# Editing a minibinder against a response regulator from a Chloroflexota bacterium

The binder covers one face of a target helix, the loop leading into it and a neighboring hydrophobic pocket with charged residues at its rim. This surface belongs to a response regulator transcription factor from a Chloroflexota bacterium, and the binder is a helical protein of 64 residues.

Target sequence: MRIVVADGNRATRYGVSAALRDEPDMAIVGEAEDGYAAIRLAQDLRPDVLVVDLSLARIRGLDVIRELAAALPQIRILVFSNETRLRADAFREGAAAFVTKDSREEKLLSEIRRVTAPTHSSASIVGRAMQP

Starting binder: MTYREVVQDRLDRITPEEAAEQSLWFETFLRKEARRLPRPGEDPDELLREGLRMLEEKIAERNQ

At the start, binder Trp25 sits in the pocket, several binder side chains surround target Tyr14, and salt bridges flank both patches. All structures and changes in binding described here are computed, and none has been checked by measurement. Each candidate is made from, and compared with, the best design so far, called the incumbent.

## Candidate 1: I14V/E18D/K32F/E33Q

What happens when two binder side chains shorten and two others lose their charge?

Prediction: The set is computed to be strongly unfavorable, and the incumbent stays. In the starting binder, Ile14 touches target Arg10 and Tyr14, Glu18 pairs with target Arg10, Lys32 with target Asp22 and Glu105, and Glu33 with target Arg21. The candidate cannot be placed reliably. Removing salt bridges is a plausible cause, but no edit is isolated.

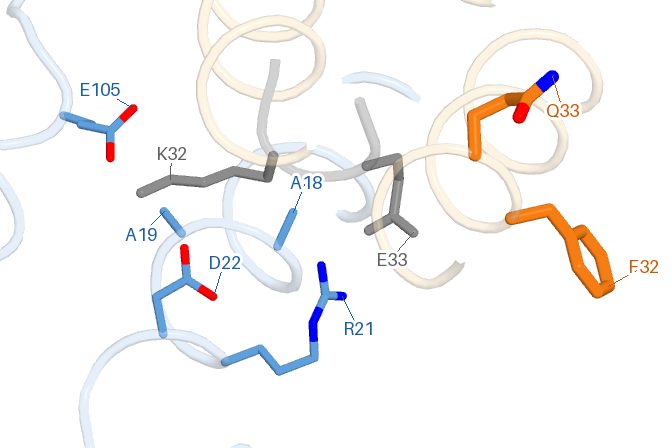
K32F and E33Q are overlaid on the incumbent's pose near target Arg21, Asp22 and Glu105, with old side chains gray, new ones orange and target residues blue. The close-ups each come from a single predicted structure, whose polar contacts are dashed; the description keeps to bonds found in a majority of the models.

## Candidate 2: F26V

How does valine compare with phenylalanine in the binder's third helix?

Prediction: F26V is expected to enhance affinity, and this candidate becomes the incumbent. Binder Phe26 rests against target Ala11 and Tyr14, whereas valine reaches only Ala11. Binder Arg10 gains a backbone hydrogen bond to target Tyr14, and binder Ile14 now meets target Ala11. Meanwhile, binder Glu18 loses its salt bridge and Glu21 its hydrogen bond to target Asn9. The smaller side chain may let its neighbors settle differently.

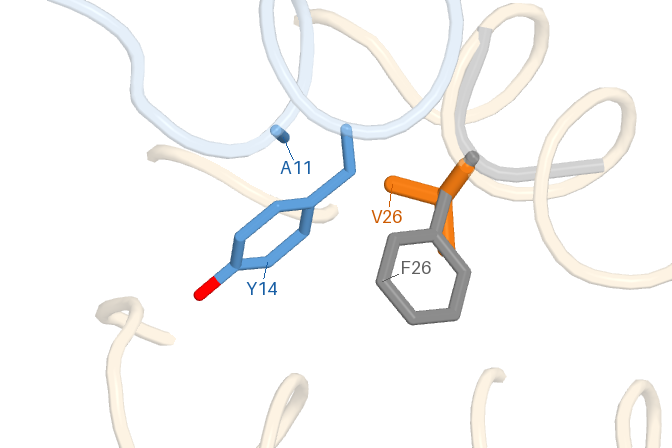
F26V is shown beside target Ala11 and Tyr14.

## Candidate 3: E18F

What does an aromatic ring do at this position in the binder's second helix?

Prediction: It is expected to hurt greatly and is dropped. Binder Glu18 lies against target Asn9 and makes a backbone hydrogen bond to it. With phenylalanine, no dependable binding arrangement emerges. A bulky nonpolar ring probably suits this polar edge poorly.

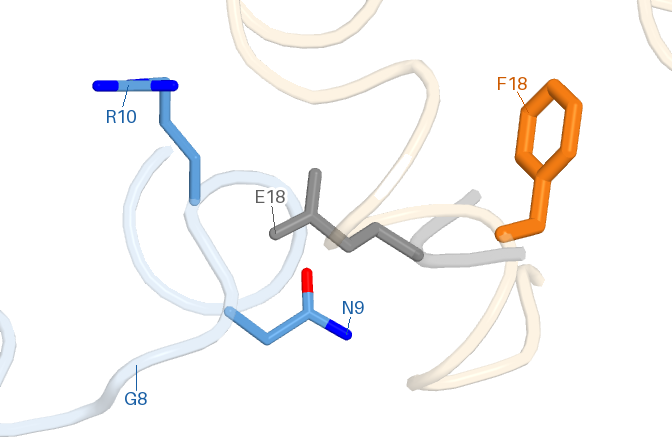
E18F is overlaid on the incumbent's pose beside target Gly8, Asn9 and Arg10.

## Candidate 4: R13K

Does it matter which positive residue occupies binder position 13?

Prediction: The exchange is computed to be neutral, so arginine stays. Both residues make a backbone hydrogen bond from the binder's first helix to target Arg10. Keeping that bond and the charge may explain the tie.

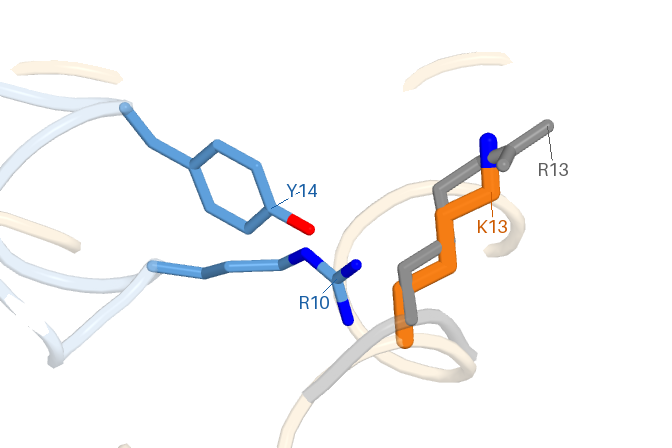
R13K is shown with target Arg10 and Tyr14.

## Candidate 5: R10Y

How does tyrosine fare in place of Arg10 in the binder's first helix?

Prediction: R10Y is expected to reduce affinity sharply and is not kept. Binder Arg10 leans on target Tyr14 and makes a backbone hydrogen bond to it. Tyrosine keeps the packing, but its hydrogen bond goes to the backbone of target Ala11, which it also touches. Despite gains nearby, binder Val26, Thr28 and Arg36 lose their packing against target Ala11, Gly15 and Arg21, respectively, suggesting that the third helix shifts.

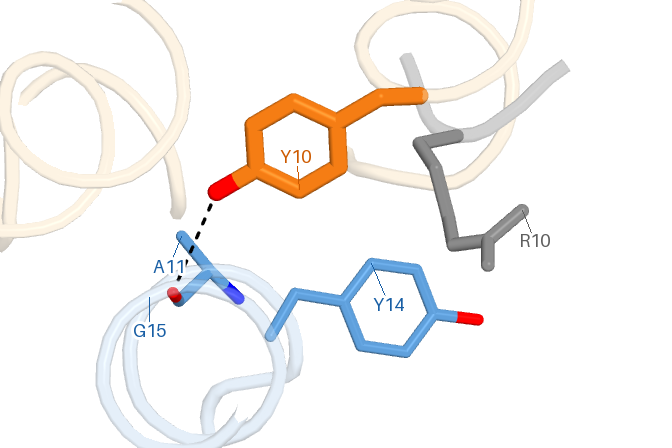
R10Y appears beside target Ala11, Tyr14 and Gly15.

## Candidate 6: I14W/E18Y/V26W/F29L

What follows from adding three aromatic side chains and removing another?

Prediction: The combination is computed to be highly unfavorable and is set aside. Binder Ile14, Val26 and Phe29 together cover target Ala11 and Tyr14, while binder Glu18 meets target Asn9. The candidate's placement is uncertain. Crowding is plausible, and the ring at position 18 recalls E18F, but the effects cannot be separated.

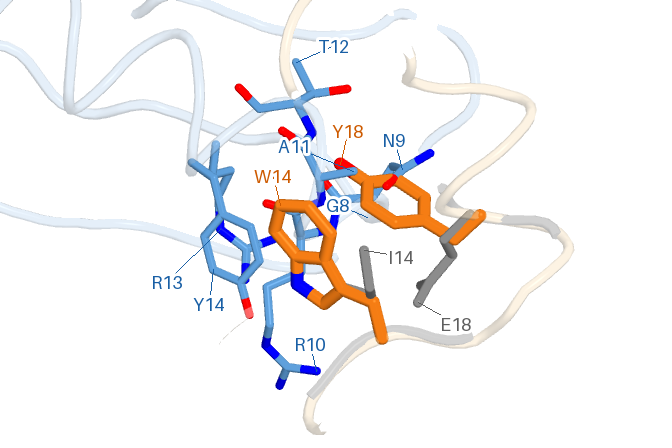
E18Y and I14W are overlaid on the incumbent's pose along target Gly8 through Tyr14.

## Candidate 7: E33Y

What is the effect of exchanging an acid for tyrosine in the binder's third helix?

Prediction: E33Y is expected to hurt severely, so glutamate remains. Binder Glu33 forms a salt bridge with target Arg21, which neutral tyrosine cannot reproduce. The model finds no convincing complex, suggesting that this charge pair helps locate the helix.

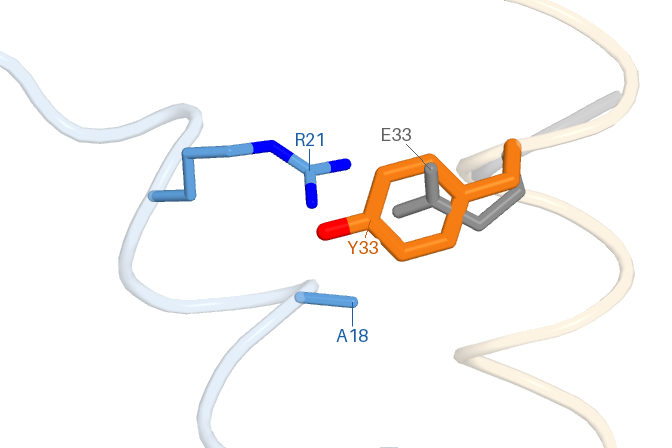
E33Y is overlaid on the incumbent's pose near target Ala18 and Arg21.

## Candidate 8: R10W

What does tryptophan do at binder position 10?

Prediction: The edit is computed to be strongly unfavorable, and the incumbent stands. Tryptophan contacts target Ala11 and Tyr14 but lacks arginine's backbone hydrogen bond. Binder Glu18 gains interactions with target Arg10, yet binder Ile14 and Val26 lose target Ala11, and binder Thr28 loses target Gly15. The ring may make its contacts at its neighbors' expense.

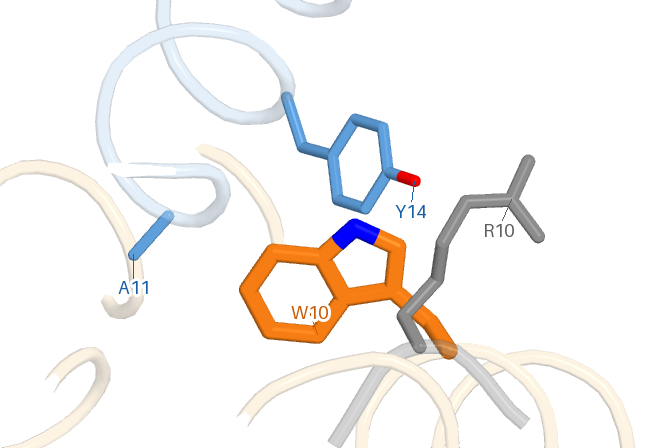
R10W is drawn with target Ala11 and Tyr14.

## Candidate 9: E21T

How does a short, neutral side chain behave in place of binder Glu21?

Prediction: Affinity is expected to stay about the same, and the edit is not adopted. In this incumbent, Glu21 in the second helix only grazes target Asn9. Threonine does likewise, so there appears to be little to lose or gain.

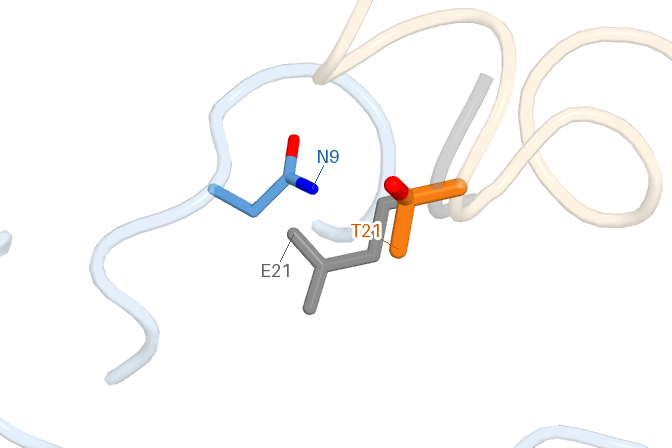
E21T is shown next to target Asn9.

## Candidate 10: R10L

How does leucine compare with arginine at binder position 10?

Prediction: R10L is expected to reduce affinity greatly and is discarded. Leucine still touches target Tyr14, but the backbone hydrogen bond disappears, as does the contact between binder Thr28 and target Gly15. Tyrosine and tryptophan share these losses, so ring bulk alone is not the explanation. Arginine's charge or flexible reach may matter.

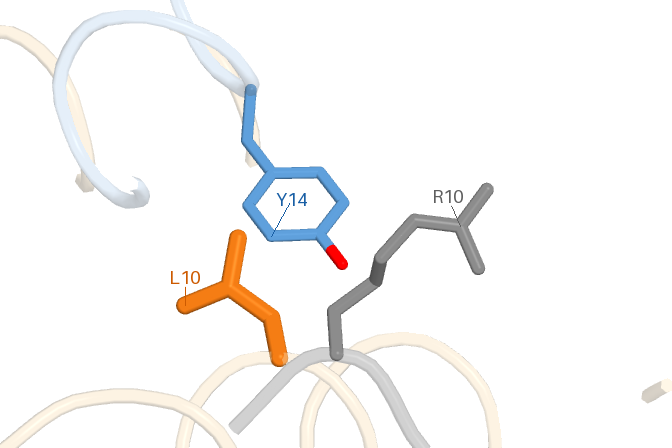
R10L appears beside target Tyr14.

## Candidate 11: D9E/E21Q/F29Y/R39G

What happens when binder Phe29 gains a hydroxyl alongside three peripheral edits?

Prediction: Together they are expected to hurt substantially, and none is kept. Binder Phe29 sits against target Tyr14, whereas Tyr29 only skims target Tyr14, Gly15 and Ala18. Binder Thr28 also loses target Gly15. Binder position 21 remains marginal, and positions 9 and 39 make no lasting contact before or after. Looser packing may be responsible, though the glycine could also alter the binder's loop.

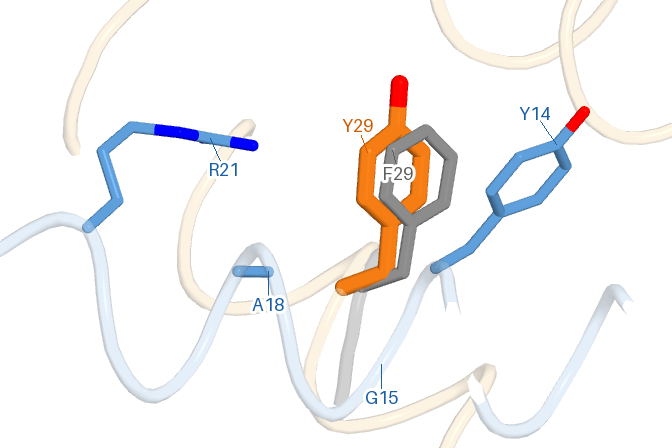
F29Y is shown with target Tyr14, Gly15, Ala18 and Arg21.

## Candidate 12: Q8R/S23P/V26F/K32R

What comes of two arginines, a proline and the return of binder Phe26?

Prediction: The set is computed to be favorable, and all four edits pass into the new incumbent. Binder Arg32 keeps lysine's salt bridges to target Asp22 and Glu105 and extends its packing from target Ala18 to Ala19. Binder Phe26 regains target Tyr14, and binder Glu18 gains a salt bridge, packing and a hydrogen bond with target Arg10. Binder Arg10 loses its backbone hydrogen bond, and Ile14 loses target Ala11.

Binder positions 8 and 23 stay clear of the target, though proline may steady the start of the third helix. No single edit can be credited.

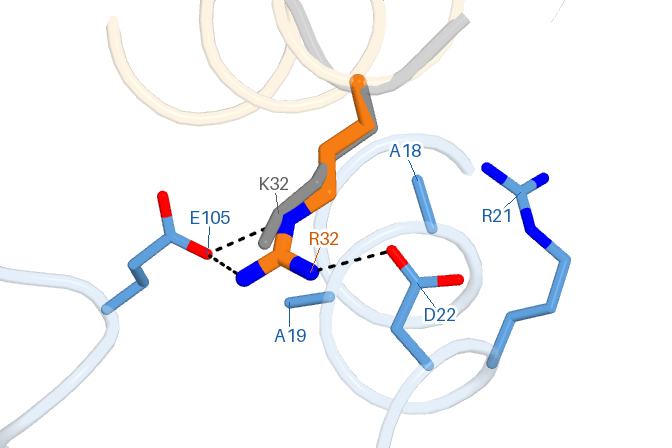
K32R is drawn among target Ala18, Ala19, Arg21, Asp22 and Glu105.

## Candidate 13: E21K

What does reversing the charge at binder position 21 do?

Prediction: The reversal is expected to reduce affinity steeply, so Glu21 stays. In the current incumbent it donates its acidic side chain to a hydrogen bond with target Asn9, while the lysine variant has no trustworthy placement. Since threonine is tolerated in the earlier incumbent, the trouble may be positive charge near target Arg10 and Lys101.

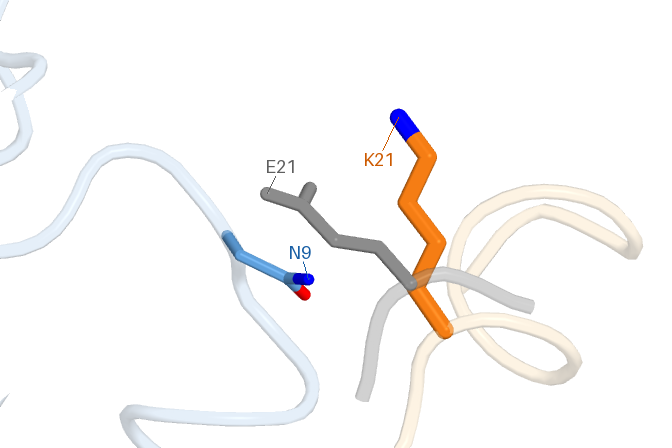
E21K is shown beside target Asn9.

## Candidate 14: E18D

Does the length of the acid at binder position 18 matter?

Prediction: Shortening it is computed to make little difference, and glutamate is retained. Aspartate keeps the packing and backbone hydrogen bond with target Asn9 but gives up the interactions with target Arg10, while binder Ile14 regains target Ala11. That salt bridge therefore seems dispensable.

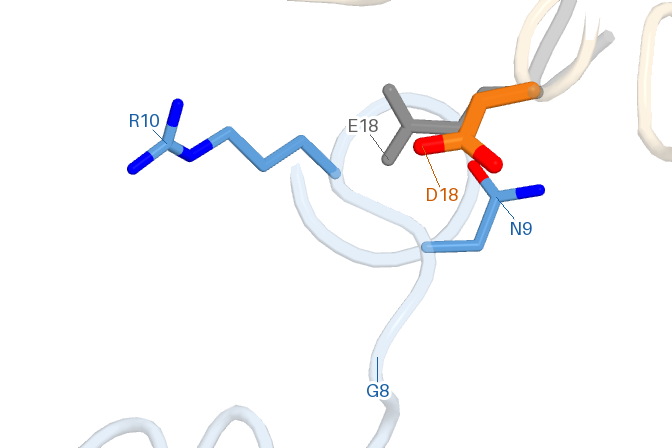
E18D appears with target Gly8, Asn9 and Arg10.

## Candidate 15: W25Y

How does tyrosine compare with tryptophan in the target's pocket?

Prediction: W25Y is computed to be very unfavorable and is rejected. Binder Trp25 nestles among target Gly15, Val16, Phe80, Lys101, Glu105 and Leu108, and hydrogen-bonds to the Lys101 backbone. With tyrosine, the binder cannot be positioned reliably. The smaller ring probably cannot both fill the pocket and supply that bond.

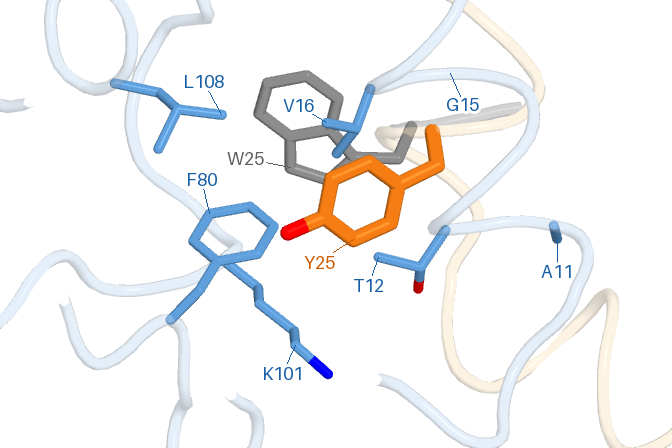
W25Y is overlaid on the incumbent's pose among target Gly15, Val16, Phe80, Lys101 and Leu108.

## Candidate 16: R13V/E18W/E21H/R32M

What happens when four charged binder residues become largely neutral?

Prediction: The edits are expected to hurt badly, leaving the incumbent in place. Binder Arg13, Glu18 and Glu21 engage the target around Asn9 and Arg10, and binder Arg32 bridges target Asp22 and Glu105. No clear binding geometry emerges. Methionine cannot form those bridges, and position 18 again carries a ring, so either could contribute.

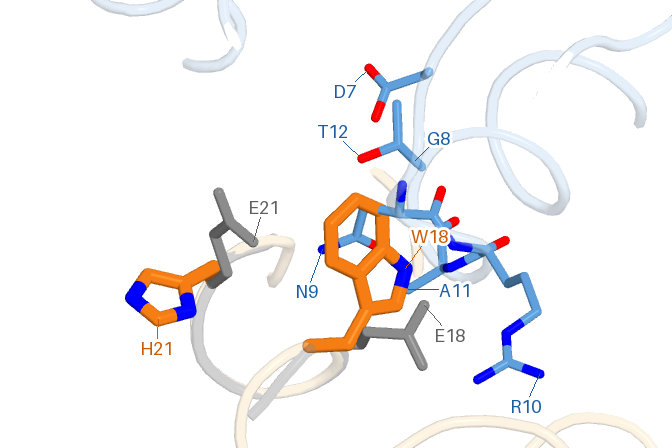
E18W and E21H are overlaid on the incumbent's pose along target Asp7 through Thr12.

## Candidate 17: R36Y

What does tyrosine do in place of Arg36, late in the binder's third helix?

Prediction: R36Y is expected to reduce affinity and is not carried forward. Binder Arg36 lies against target Arg21 despite their like charges. Tyrosine keeps that contact and removes the apparent repulsion, so the contacts do not explain the result.

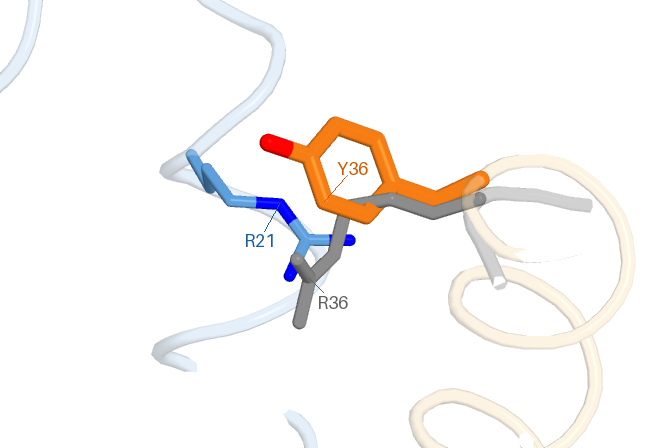
R36Y is shown next to target Arg21.

## Candidate 18: E21Q/L24Q/F26L/R36A

How does the binder respond to two glutamines and two smaller side chains?

Prediction: This combination is computed to be strongly unfavorable, and the incumbent holds. Binder Gln21 preserves the hydrogen bond to target Asn9, but Gln24 only brushes target Asp102, where leucine rests firmly. Binder Leu26 keeps target Ala11 and loses Tyr14, and binder Ala36 no longer reaches target Arg21. Several packing losses may add up.

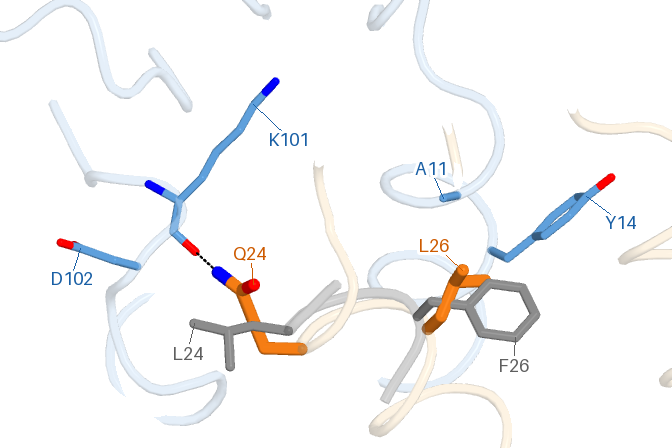
F26L and L24Q are drawn with target Ala11, Tyr14, Lys101 and Asp102.

## The resulting design: Q8R/S23P/K32R

Candidate 12 is the best overall, with position 26 back at its original phenylalanine. It is predicted to bind far better than the start, and its interface is modelled with confidence.

Final binder: MTYREVVRDRLDRITPEEAAEQPLWFETFLRREARRLPRPGEDPDELLREGLRMLEEKIAERNQ

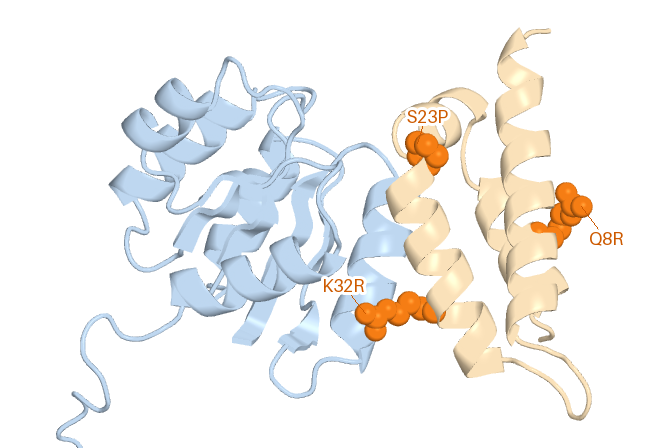
The whole final complex shows the target in pale blue and the binder in pale orange, with side chains that differ from the start as orange spheres.

## What this target wants from a binder

The predictions favor tryptophan at binder position 25 for the pocket, arginine at position 10 beside target Tyr14, and glutamate at position 33 opposite target Arg21. They also prefer arginine to tyrosine at position 36.

Combined edits give less direct support for a positive residue at binder position 32, between target Asp22 and Glu105, and for hydrophobic packing from binder Ile14, Leu24 and Phe29. Position 26 accepts valine or phenylalanine: valine is preferred in the only isolated comparison, yet phenylalanine appears in the best design.

Near target Asn9, the predictions allow either acid at binder position 18, and glutamate or, in the earlier incumbent, threonine at position 21. They argue against aromatic rings at 18, lysine at 21, tyrosine at 25 or 33, and aromatic or aliphatic replacements for binder Arg10.